User: What surface of holo-[acyl-carrier-protein] synthase does this nanobody cover?

Target: MLSTGIDIIEIERIKKTINRYGNKFLNRIYSEKEIDYCHSKSNPYPSYAVRFAAKEAYIKYNEGLNGLNFKDIEIRNNQNGKPLLYIKGKKKKCSISLSHSRKNAVAVVIGGKN

Starting nanobody: QVQLQESGGGLVQAGGSLRLSCAVSGSDFSILMMGWYRQAPGKQREFVASITPGGNTLYRDSVKGRFTISRDNAKNTVYLQMNSLKPEDTAVYYCNAVDNSGPVYSPDDDYWGQGTQVTVSS

Predicted structure:
Amino acid sequence: MLSTGIDIIEIERIKKTINRYGNKFLNRIYSEKEIDYCHSKSNPYPSYAVRFAAKEAYIKYNEGLNGLNFKDIEIRNNQNGKPLLYIKGKKKKCSISLSHSRKNAVAVVIGGKN
Amino acid sequence: QVQLQESGGGLVQAGGSLRLSCAVSGSDFSILMMGWYRQAPGKQREFVASITPGGNTLYRDSVKGRFTISRDNAKNTVYLQMNSLKPEDTAVYYCNAVDNSGPVYSPDDDYWGQGTQVTVSS
Repeated sequence: MLSTGIDIIEIERIKKTINRYGNKFLNRIYSEKEIDYCHSKSNPYPSYAVRFAAKEAYIKYNEGLNGLNFKDIEIRNNQNGKPLLYIKGKKKKCSISLSHSRKNAVAVVIGGKN
Repeated sequence: QVQLQESGGGLVQAGGSLRLSCAVSGSDFSILMMGWYRQAPGKQREFVASITPGGNTLYRDSVKGRFTISRDNAKNTVYLQMNSLKPEDTAVYYCNAVDNSGPVYSPDDDYWGQGTQVTVSS
């Protein structure tokens, strides 16, 4: 049986939140590794936005937070650049895909429930 | 206990420059995510710039290209170089430190200085 979660978000919404709250928002939502990755980009906002969408997509896939914090839901990239999902540091078998345009970021999570 | 002390504020004419410093004590500075915020009278505090432990930076749009955040781990100090200052940059500037390795909801993750006044005259 497959379960799915999808989310879309305006990049400008994430940008405005970061411009107002800065490190407080970042620390609440993203892991240290995610922040370092996104900050390294010449334009960090799409990378932040798509990771926010990925966390929302996982919450929908998982039918809620179930005791997790947003930063517990971590997107890491393998050596080929493929995004992988980690929960509290443990790699999950579900698949994730990320994409963005100039204005919007979208993420999907797909996997089975054992 | 982590303590932050800002310095370098003052009065400057539009177009001028200032360099803010924030000395950090009571923690391993090298693992802290550092930032600068500002608050003008009657306005909400807003983000200005951040720098990760690894030195990667992010700026609010209105200061990008004019302000530079940097850190010196040997001196446990973060800096904000402010160039091409405008009257709208007038505010109290606050240094902030976050330990992003700890629990998300710990009140000890987020530390603030007392602030330093920057006034830009036209």

Advisor: It covers a mostly helical face running from target K15 to Y48, plus a patch around K71, using both its CDR loops and its framework. Numbering is sequential along each chain, not by an antibody scheme. All structures and binding changes here are computed predictions rather than observations.

User: Is binding diminished in the variant combining N56S and N100F?

Advisor: Yes, predicted binding is greatly diminished. Binder N56, in CDR2, hydrogen-bonds to target D36 and rests against H39 and S40. Binder N100, in CDR3, touches target N27 and E32 and hydrogen-bonds to K71. The variant has no reliable pose. Serine shortens one polar side chain and phenylalanine replaces the other with a nonpolar ring, so either could be responsible.

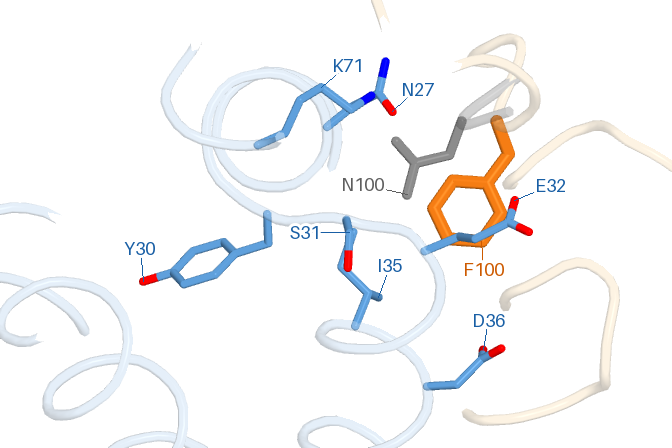
N100F near target N27, E32 and K71, with the old side chain gray, the new one orange and target residues blue. Only one of the repeated predictions is pictured each time, with dashes for its possible hydrogen bonds; the text goes by what most predictions agree on, which may be fewer bonds.

User: What's the verdict on T52Y?

Advisor: Unfavourable, with much weaker predicted binding. Binder T52, in CDR2, hydrogen-bonds to target D36 and lies against H39. With tyrosine, no dependable placement emerges. Its ring is probably too bulky for a spot where threonine's short hydroxyl already reaches D36.

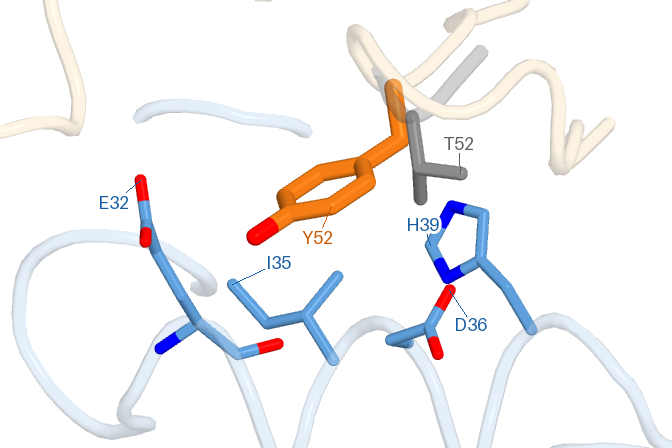
T52Y with target E32, I35, D36 and H39.

User: Up, down, or flat: how does L58W with G102N affect binding?

Advisor: Down, in the prediction. In CDR2, binder L58 nestles among target I18, H39, P44 and Y48; tryptophan trades Y48 for L26 and Y45. In CDR3, N102 makes a backbone hydrogen bond to target K71, which glycine only grazes. Despite some added CDR3 packing, backbone hydrogen bonds from binder F47 to target R20 and binder Y59 to target Y45 disappear. The large ring may displace its neighbours, though neither substitution is isolated.

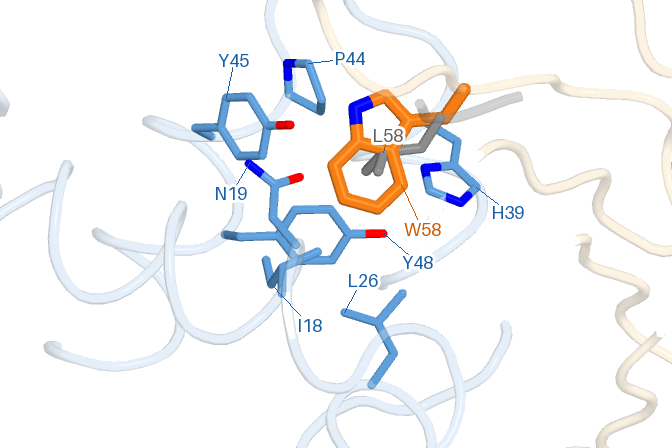
L58W among target I18, L26, H39, P44, Y45 and Y48.

User: Does the P53H variant retain less affinity than the best design so far?

Advisor: No, its predicted affinity is about the same. Binder P53, in CDR2, only brushes target E32, whereas histidine leans on it and forms a hydrogen bond. Losing the bonds from binder D61 to target N19 and binder N100 to target K71 may offset that gain. The starting design stays in place.

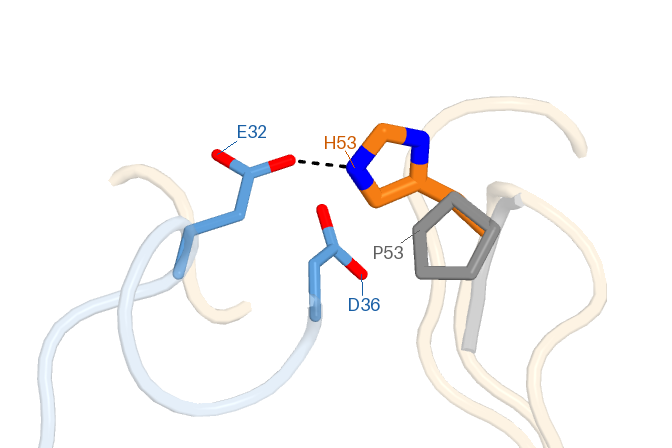
P53H beside target E32 and D36.

User: Is M33L likely to be harmful to binding?

Advisor: No, it is predicted to help, and this becomes the best design so far. Both side chains at this CDR1 position sit against target N23 and I35, but branched, less flexible leucine may fit more snugly. Binder S50 gains packing with target H39, and binder V98 with target N23. Binder N100 swaps a hydrogen bond to target K71 for one to the E32 backbone, while binder V104 withdraws from target N69 and K71.

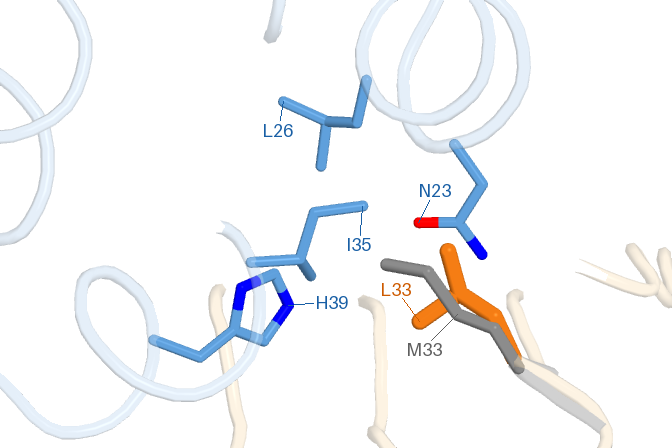
M33L with target N23, L26, I35 and H39.

User: Is binding gained or reduced with L58Y?

Advisor: Sharply reduced, by prediction. Binder L58 here contacts target H39, P44, Y45 and Y48, and tyrosine leaves no trustworthy pose. Together with the tryptophan variant, this suggests that the pocket suits a compact aliphatic side chain better than an aromatic one.

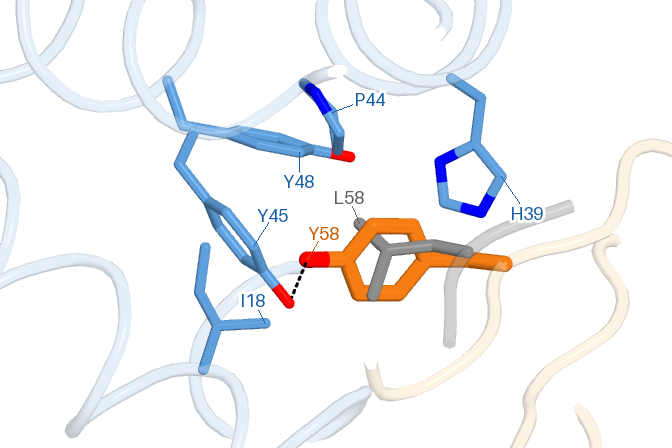
L58Y among target I18, H39, P44, Y45 and Y48.

User: Is binding diminished in the Y105M variant?

Advisor: No, predicted binding is essentially undiminished. Binder Y105, in CDR3, rests on target R28, while methionine finds no lasting partner. Binder V104 regains target K71, and binder V98 loses target N23. The ring's contact seems dispensable, but the substitution offers no advantage and is dropped.

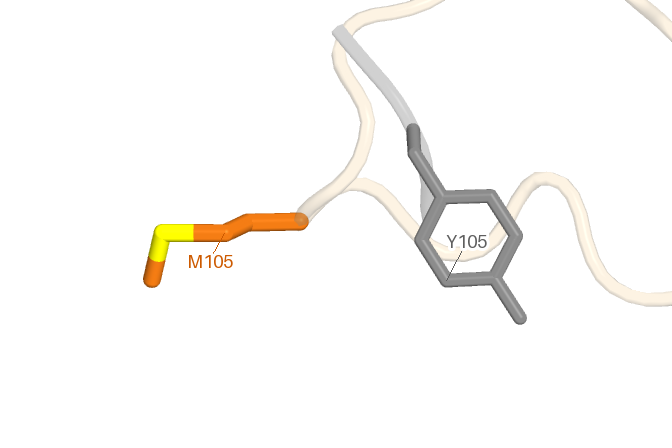
Y105M, with the old binder laid onto the new pose and no target residue close enough to draw.

User: What's the verdict on G54R?

Advisor: Favourable: predicted binding improves. Binder G54, in CDR2, has no consistent contact, whereas arginine lies against target D36 and forms a salt bridge with it. Other contacts hold, so the gain plausibly comes from a long, positive side chain reaching this carboxylate. R54 joins L33 in the best design so far.

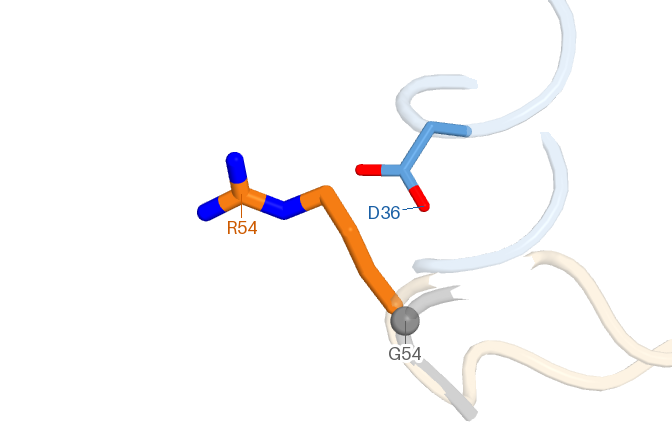
G54R beside target D36.

User: Up, down, or flat for Y105L?

Advisor: Flat, as modelled. In this background, neither tyrosine nor leucine at binder position 105 keeps a steady hold on the target, so there is apparently little to lose or gain. Tyrosine stays.

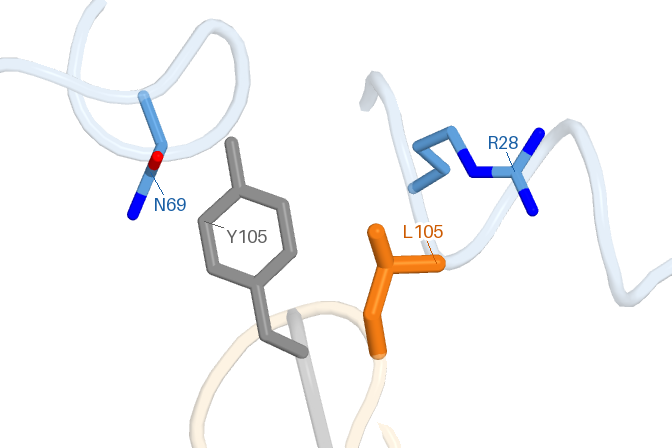
Y105L with target R28 and N69.

User: Does the variant with Y59E and V104Q retain less affinity than the best design so far?

Advisor: No, it is predicted to hold more, and both substitutions carry forward. Binder Y59, in CDR2, makes a backbone hydrogen bond to target Y45, which glutamate merely skims. In CDR3, binder V104 grazes target N69 and K71, and glutamine grazes K71 and D72. Binder L58 also loses target Y48. These contacts don't explain the gain, and neither substitution can be credited alone.

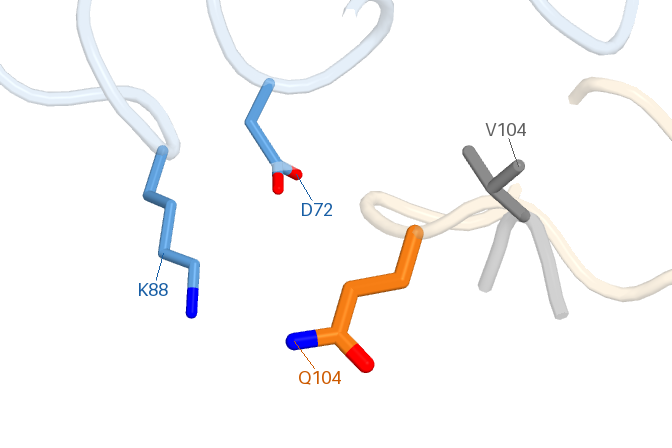
V104Q near target D72 and K88, with the old binder laid onto the new pose.

User: Is T57K likely to be harmful?

Advisor: No, it is expected to be neutral and is not kept. Threonine and lysine at this CDR2 position both just brush target H39, so the added charge seems to find no partner. Binder Y37 loses a hydrogen bond to the target K24 backbone without evident cost.

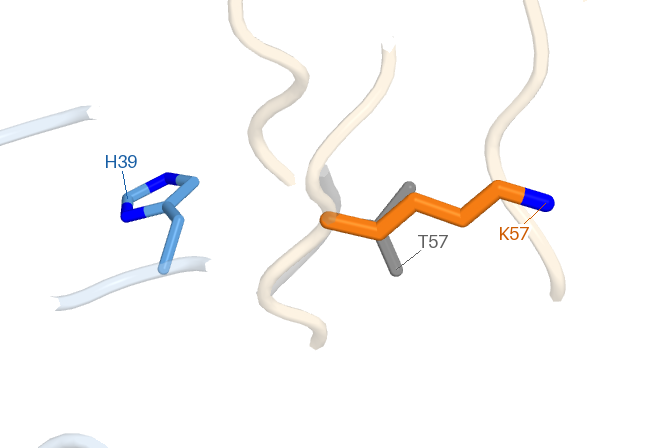
T57K beside target H39.

User: Is binding gained or reduced with S50E?

Advisor: Heavily reduced, in the prediction. Binder S50, in CDR2, hydrogen-bonds to target N23 and H39 and sits tight against the histidine. Glutamate yields no credible pose, probably because it forces a longer, charged group into a confined space.

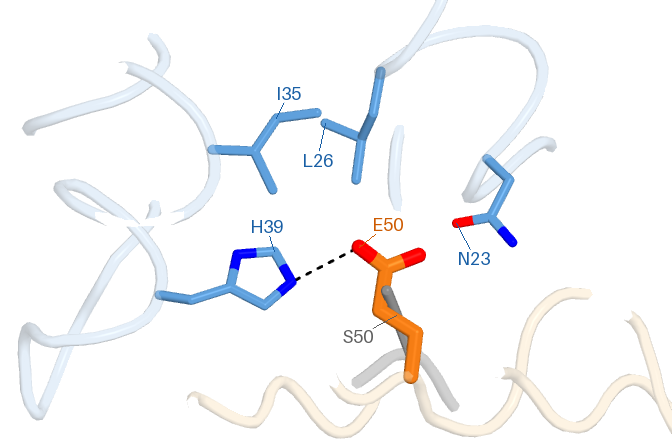
S50E among target N23, L26, I35 and H39.

User: Is binding diminished in the S50A variant?

Advisor: Yes, predicted binding falls steeply. Alanine lacks serine's hydroxyl, so the hydrogen bonds to target N23 and H39 give way to faint contact. Binder N100 also loses its packing with target E32. Since glutamate fares badly too, the position appears to need both small size and hydrogen bonding.

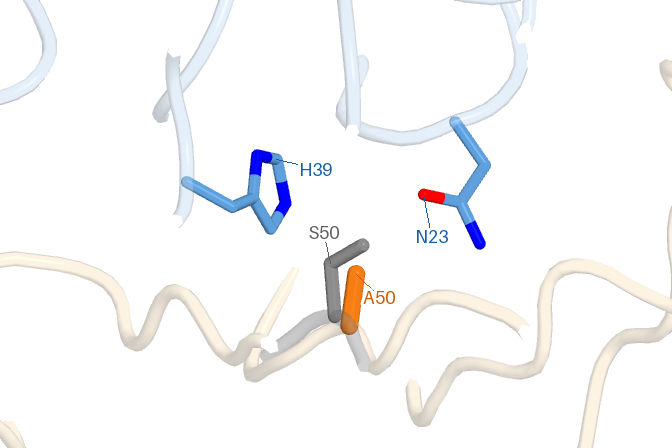
S50A with target N23 and H39.

User: What's the verdict on Y105R?

Advisor: Neutral, with predicted binding about unchanged. Binder Y105 here lies against target N27 and R28, while arginine makes no persistent contact. Methionine, leucine and arginine all match tyrosine, suggesting that this position contributes little. Tyrosine remains.

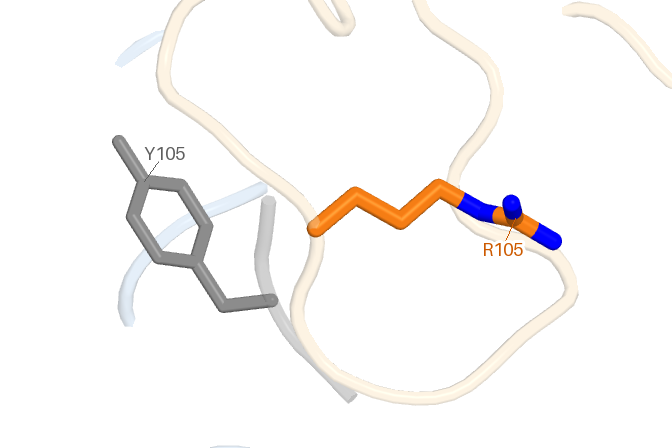
Y105R, with the old binder laid onto the new pose and no target residue within drawing range.

User: Up, down, or flat for D110T?

Advisor: Flat, by prediction, so aspartate stays. Binder D110, in CDR3, forms a salt bridge with target K24 in the starting design but hardly reaches it in the best design so far. Threonine lightly touches target N27, and binder N96 gains a hydrogen bond to target N23. The charge seems unnecessary in this background.

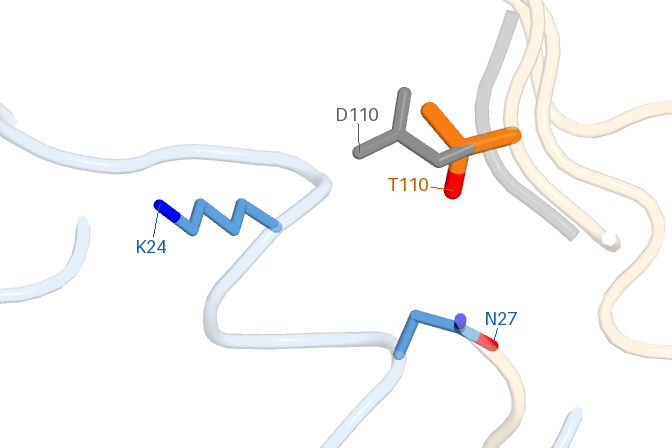
D110T near target K24 and N27.

User: Does the L33D variant retain less affinity than the best design so far?

Advisor: Yes, far less in the prediction. Binder L33 presses against target N23 and I35, whereas aspartate only skirts them and N27. Binder M34 and S50 lose their hydrogen bonds to target N23, and binder Y37 loses packing with target Y21. New contacts from binder Q44 to target R20 and binder N100 to target K71 don't compensate. A carboxylate probably suits the nonpolar I35 surface poorly, unsettling the bonds nearby.

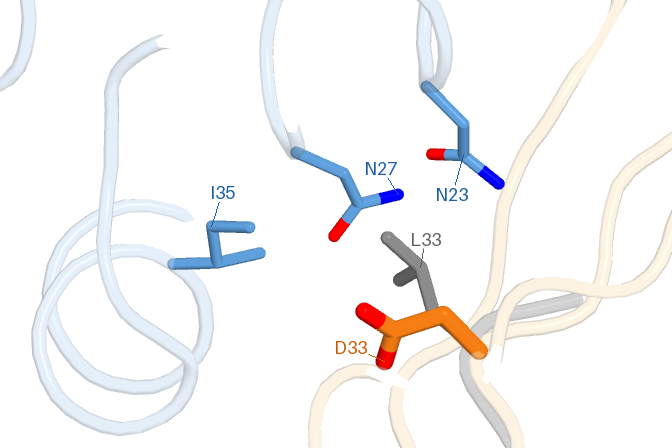
L33D with target N23, N27 and I35.

User: Which design is best overall?

Advisor: The one carrying M33L, G54R, Y59E and V104Q. It is predicted to bind far better than the start, with a confidently modelled interface.

Final nanobody: QVQLQESGGGLVQAGGSLRLSCAVSGSDFSILLMGWYRQAPGKQREFVASITPRGNTLERDSVKGRFTISRDNAKNTVYLQMNSLKPEDTAVYYCNAVDNSGPQYSPDDDYWGQGTQVTVSS

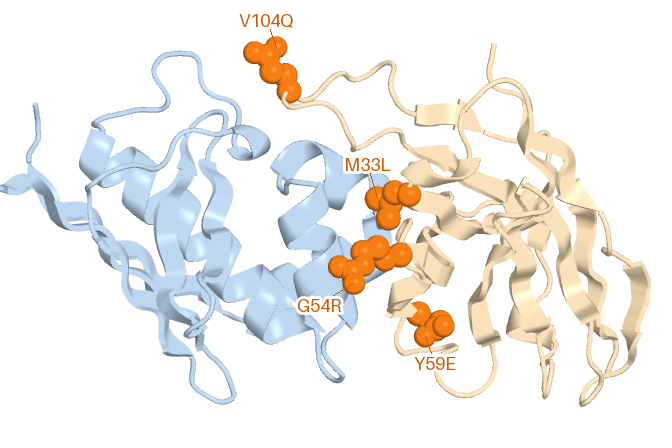
The final complex, with the target pale blue, the binder pale orange and side chains that differ from the start as orange spheres.

User: What does this target want from a binder?

Advisor: The predictions favour a close fit around target N23, I35, D36 and H39. On the binder, that means nonpolar leucine at 33, serine at 50 to bridge N23 and H39, small polar threonine at 52, and arginine at 54 to pair with D36. Leucine suits position 58, against target I18, H39 and P44.

Binder N56 and N100 are worth keeping, and E59 and Q104 are favoured, though each pair is tested only together. Framework Y37, Q44, F47, R60 and D61 contact the target between K15 and K24 but are never varied. Positions 53, 57, 105 and 110 tolerate the substitutions tried without predicted gain.

The predictions argue against aspartate at 33, glutamate or alanine at 50, tyrosine at 52, and aromatic bulk at 58.